# A minibinder against a DUF3299 domain-containing protein from Burkholderiales

Target sequence: MPASASLLTRRRWFQCSTAALMGMNASWLHAASFEKLDWEALVPADWDPMQSFSNLQDLANLPDTDPRVAKLYEQMRKVWDEAPTVAALEGKNIRIPGYVVPLEGDRQGMSEFLLVPYFGACIHSPPPPANQIIHVTTSKPVRGFESMSAVWVSGRLGLNRKHSEMGVSGYLLQAEKVQAYKE

Starting binder: DEEEERLLLIIGTNFFQLMRAAEKGDKKNAKKYAKIAEKFIKKFKDKDNEFVKEVQKIVDKILKQ

All structures and binding changes described here were computed, and none was checked by experiment.

## Contacts from helices 1 and 3

Trial 1 made two replacements in binder helix 1, Glu5→Asp and Phe15→Trp. Glu5 had grazed the target's Tyr73, and Phe15 had rested against its Tyr118. The variant was predicted to bind worse than the starting baseline. Trp15 kept the same partner, while binder Arg20 lost a hydrogen bond to the backbone of target Pro44. The larger ring may have disturbed the fit, although Asp5 could also have been responsible.

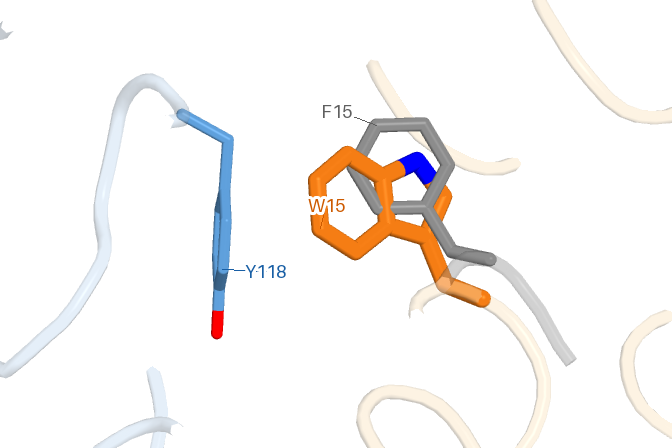
Phe15→Trp beside target Tyr118, with the old side chain in gray, the new one in orange and the target in blue. In every panel, a dashed line is a polar contact in that particular model; the text follows the consensus of the predictions, so the two can differ.

Trial 2 combined Arg6→Thr and Asn14→Pro in the same helix. Arg6 had lain against target Tyr73, while Asn14 had no steady partner. The predicted effect was negative. Thr6 still reached Tyr73, but binder Asn49 and Phe51 lost contacts with target His124. Proline lacks a backbone hydrogen-bond donor and may have distorted the helix.

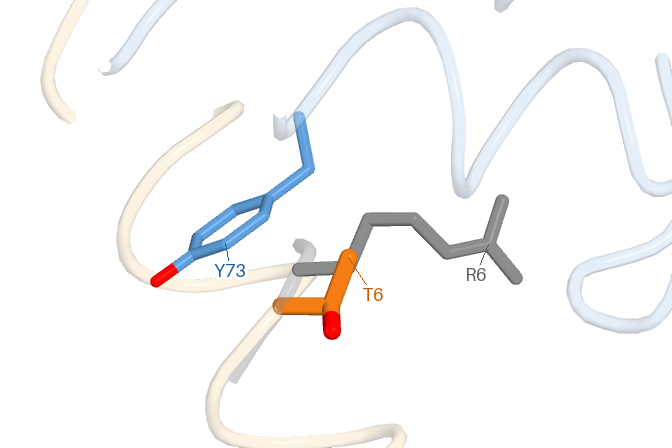
Arg6→Thr near target Tyr73, with the old binder superimposed on the new pose.

Trial 3 tested Phe51→Leu in helix 3, where the ring had contacted target Tyr118, His124 and Ser125. This was predicted to diminish binding. Leucine only brushed Ser125, the binder shifted, and its Arg20 lost a salt bridge to target Glu40. A broad aromatic face was probably needed against these loop residues.

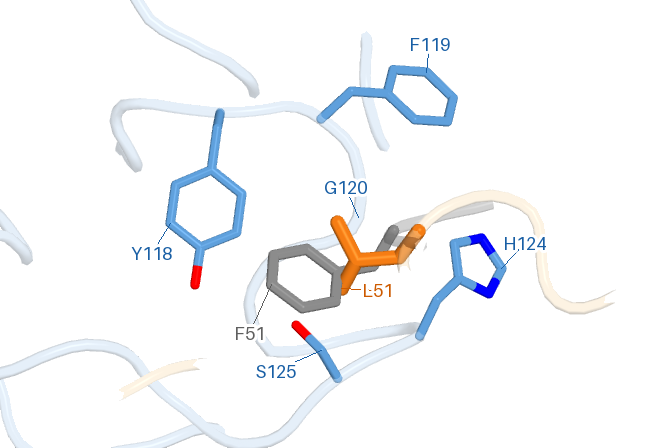
Phe51→Leu among target Tyr118, His124 and Ser125.

Trial 4 introduced Phe16→Trp in helix 1, a position surrounded by target Trp47, Trp80, Pro129 and Gln132. Predicted binding was about unchanged, and the baseline stayed. Trp16 added contact with target Trp13 and a hydrogen bond to Gln132, but the binder moved and its Arg20 lost hydrogen bonds to the target backbone. Gains and losses may have cancelled.

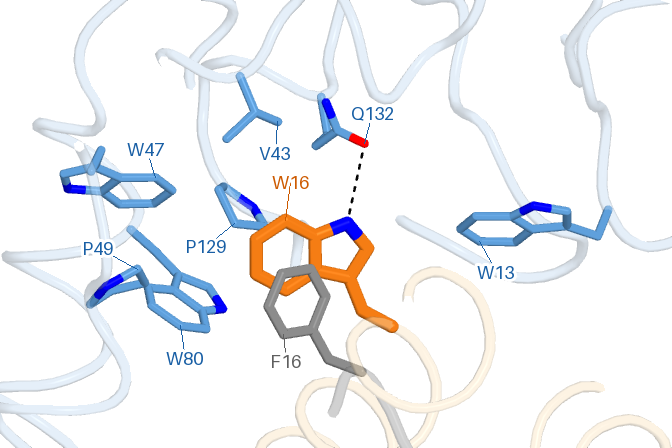
Phe16→Trp among target Trp13, Trp47, Trp80, Pro129 and Gln132.

## Charged and aromatic side chains across the binder

Trial 5 paired Arg20→Tyr in helix 1 with Ile36→Tyr in helix 2. Arg20 had formed the salt bridge to target Glu40 and hydrogen bonds to the backbone of Pro44 and Trp47; Ile36 had touched target Gln57. The variant was predicted to bind far worse, and no reliable pose emerged. Tyrosine lacks arginine's charge and multiple donors, a plausible cause, though the two replacements were not separated.

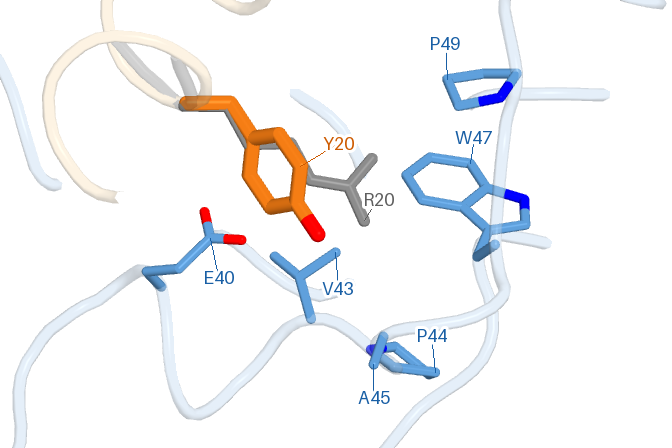
Arg20→Tyr near target Glu40, Pro44 and Trp47, with the variant superimposed on the earlier pose.

Trial 6 made Phe16→Met and Phe51→Tyr, altering the binder rings beside target Trp80 and Tyr118, respectively. The pair was expected to hurt binding. The pose was too uncertain to read contacts from, so either the lost ring or the added hydroxyl might have been to blame.

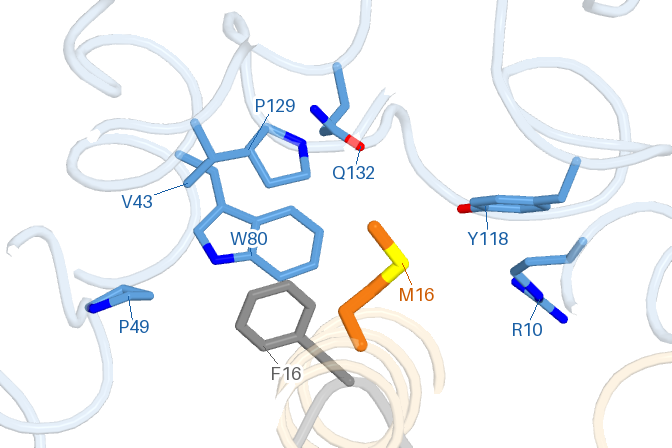
Phe16→Met near target Trp80, Pro129 and Gln132.

Trial 7 tried Glu54→Arg at a helix 3 position with no steady target contact. It scored below the baseline in predicted binding. Arg54 reached target Phe119, so the contacts did not explain the decline.

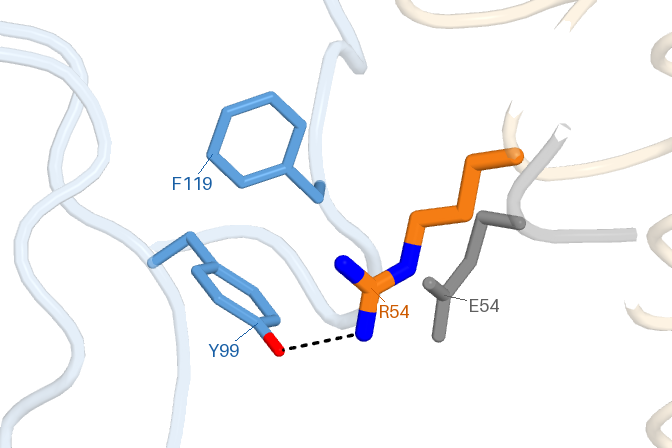
Glu54→Arg near target Tyr99 and Phe119.

## The face toward the target's helices

Trial 8 brought Arg6→Phe and Met19→Arg into helix 1. Arg6 had touched only target Tyr73, and Met19 had no consistent partner. Together they were predicted to boost binding, and the variant became the baseline. Phe6 packed against target Val69, Leu72 and Tyr73, while Arg19 reached Pro117. A ring likely suited that hydrophobic patch better than a charged group, though either replacement could have contributed.

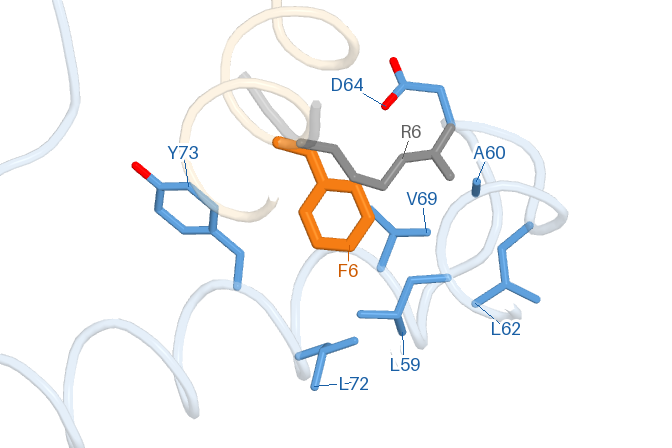
Arg6→Phe against target Val69, Leu72 and Tyr73.

Trial 9 combined Leu9→Met in helix 1 with Lys43→Gln in helix 2. Leu9 had contacted target Tyr73, Met76, Arg77 and Pro126, while Lys43 had skimmed Ala60 and Asn61. The predicted effect was neutral, and neither was kept. Met9 extended to target Trp80 and Gln43 only grazed Ala60, apparently with little net benefit.

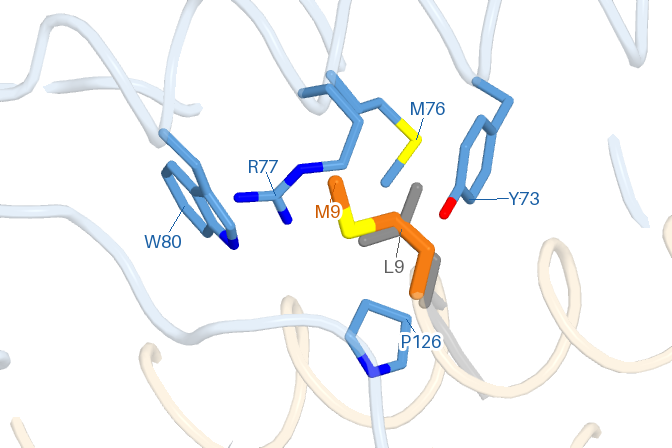
Leu9→Met among target Tyr73, Met76, Arg77, Trp80 and Pro126.

Trial 10 made Phe40→Val in helix 2, where the ring had lain against target Gln57 and Ala60. The variant was predicted to bind better and became the baseline. Val40 touched only Ala60, while binder Ile10 gained contact with target Met76. Removing bulk may have let helix 1 settle more favorably.

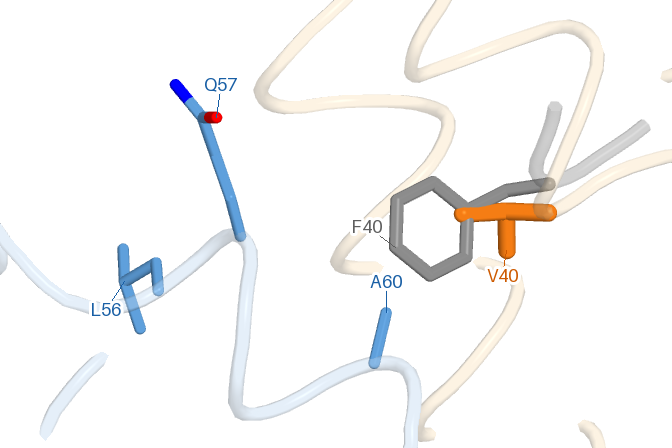
Phe40→Val beside target Leu56, Gln57 and Ala60.

Trial 11 tested Gln17→His in helix 1, next to target Met50. Predicted binding held roughly level, so the baseline remained. His17 added target Pro49, and the salt bridge from binder Arg20 to target Glu40, absent in this baseline, reappeared. Either polar side chain seemed acceptable here.

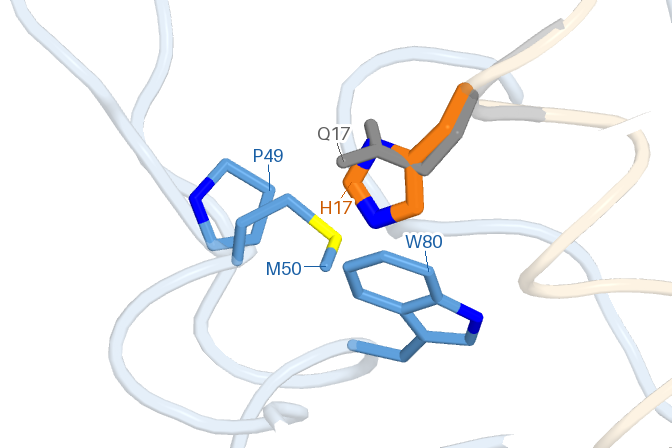
Gln17→His beside target Pro49 and Met50.

## Around the target's Phe119 and Pro126

Trial 12 joined Arg19→Trp to Glu54→Gln. Binder Arg19 had rested on target Pro117 and Tyr118, and Glu54 had lightly touched Phe119. The replacements were predicted to diminish binding. Trp19 turned toward target Trp39, Glu40 and Gln132, while Gln54 hydrogen-bonded to the Phe119 backbone. Leaving Pro117 and Tyr118 may have cost more than these contacts returned.

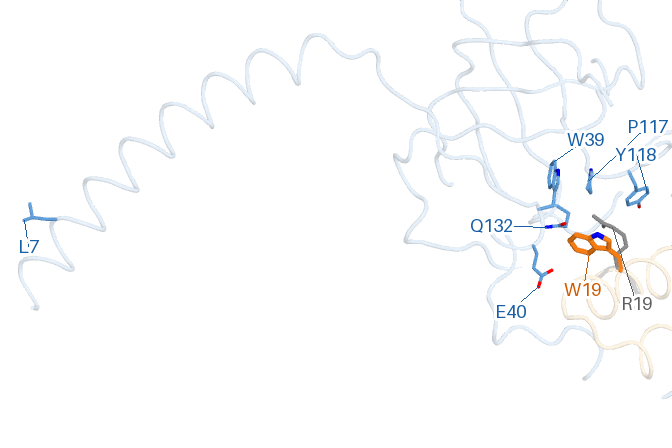
Arg19→Trp among target Trp39, Glu40, Pro117, Tyr118 and Gln132.

Trial 13 paired Leu9→Trp with Glu50→Gly. Binder Leu9 had sat between target Tyr73, Met76, Arg77 and Pro126, and Glu50, in helix 3, against Phe119 and His124. The predicted effect was negative. Trp9 reached target Trp80 and hydrogen-bonded to Tyr73, but Gly50 hardly met its former partners. Glycine removed packing and tends to loosen helices, which could have outweighed any gain.

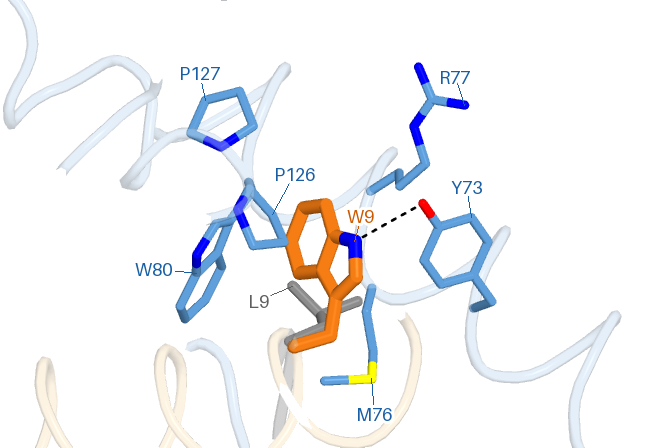
Leu9→Trp among target Tyr73, Met76, Trp80 and Pro126.

Trial 14 made Leu8→Tyr in helix 1, against target Pro126. This was expected to hurt binding. Tyr8 found no additional partner, and distant contacts rearranged: binder Lys24 gained a salt bridge to target Glu40, while binder Lys43 lost a hydrogen bond to the backbone of target Ala60. The larger side chain perhaps nudged the binder out of position.

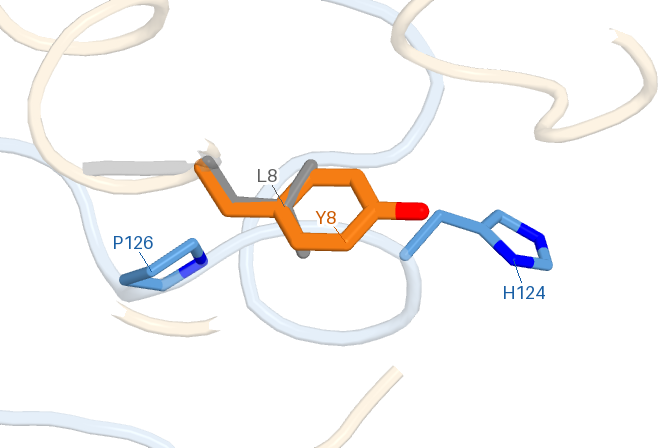
Leu8→Tyr near target His124 and Pro126.

## The surfaces around the target's Trp80, Tyr73 and Tyr118

Trial 15 combined Leu9→Met and Thr13→Val in helix 1. Leu9 still lay by target Tyr73, Met76, Arg77 and Pro126; Thr13 had touched Met50 and hydrogen-bonded to Trp80. The variant scored above the baseline in predicted binding and replaced it. Both new side chains packed against target Trp80, and Val13 also met Leu56. These hydrophobic surroundings may have preferred a methyl to a hydroxyl. The neutral result with Met9 in trial 9 pointed toward Val13, without isolating it.

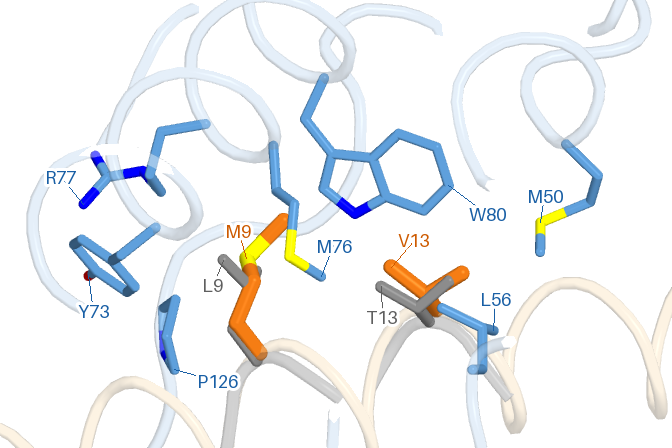
Leu9→Met and Thr13→Val near target Leu56, Tyr73, Met76 and Trp80.

Trial 16 made Glu3→Lys and Phe6→Arg in helix 1. Glu3 had sat near the like-charged target Asp64, and Phe6 had covered Leu59, Val69, Leu72 and Tyr73. The variant was predicted to bind worse. Lys3 formed a salt bridge with Asp64, but Arg6 lost both target leucines. Consistent with trial 8, hydrophobic coverage seemed worth more than the charge pair.

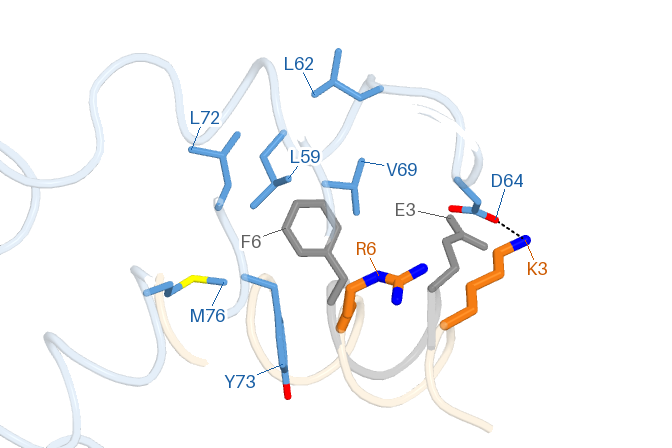
Phe6→Arg and Glu3→Lys near target Leu59, Asp64, Val69, Leu72 and Tyr73.

Trial 17 introduced Phe51→Gln and Glu54→Lys in helix 3. Phe51 had contacted target Tyr118, Gly120, His124 and Ser125, and Glu54 had come to rest on Phe119. The predicted effect was strongly negative. Gln51 kept only Tyr118 and Ser125, while Lys54 left Phe119 and merely brushed Tyr118. Both probably contributed, given the results of trials 3 and 7.

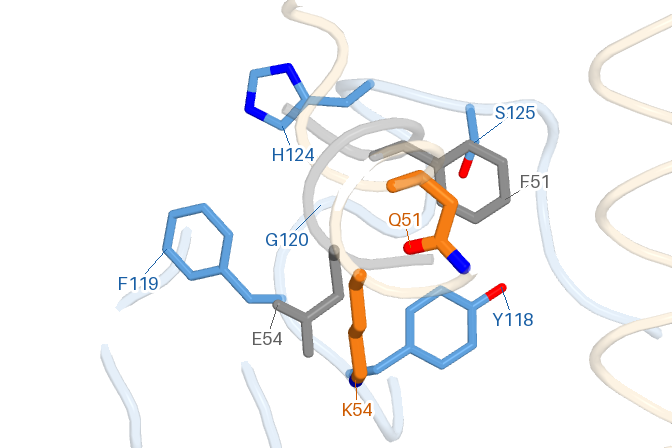
Phe51→Gln and Glu54→Lys near target Tyr118, Phe119, Gly120, His124 and Ser125.

## The whole interface

The best design came from trial 15 and carried Arg6→Phe, Leu9→Met, Thr13→Val, Met19→Arg and Phe40→Val. It was predicted to bind far better than the start, with a confidently modelled interface.

Final binder: DEEEEFLLMIIGVNFFQLRRAAEKGDKKNAKKYAKIAEKVIKKFKDKDNEFVKEVQKIVDKILKQ

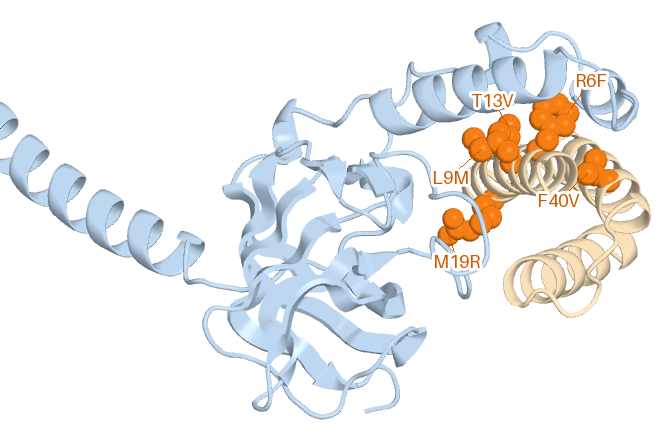
The final complex, with the target in pale blue, the binder in pale orange and the replaced side chains as orange spheres.

The predictions favored a hydrophobic stripe along binder helix 1: phenylalanine at 6 against target Leu59, Val69, Leu72 and Tyr73, methionine at 9 with valine at 13 beside Trp80, and an aromatic ring at 16 near Trp47 and Trp80. They also favored binder Arg20 facing target Glu40 and the nearby backbone, Phe51 against the target's Tyr118 and His124, and a small hydrophobic residue at binder position 40.

They disfavored tyrosine at binder position 8, loss of the ring at 51 and a positive charge at 54. Proline or glycine within the helices was also suspect, though tested only alongside other replacements. Extra contacts or salt bridges alone did not reliably improve predicted binding.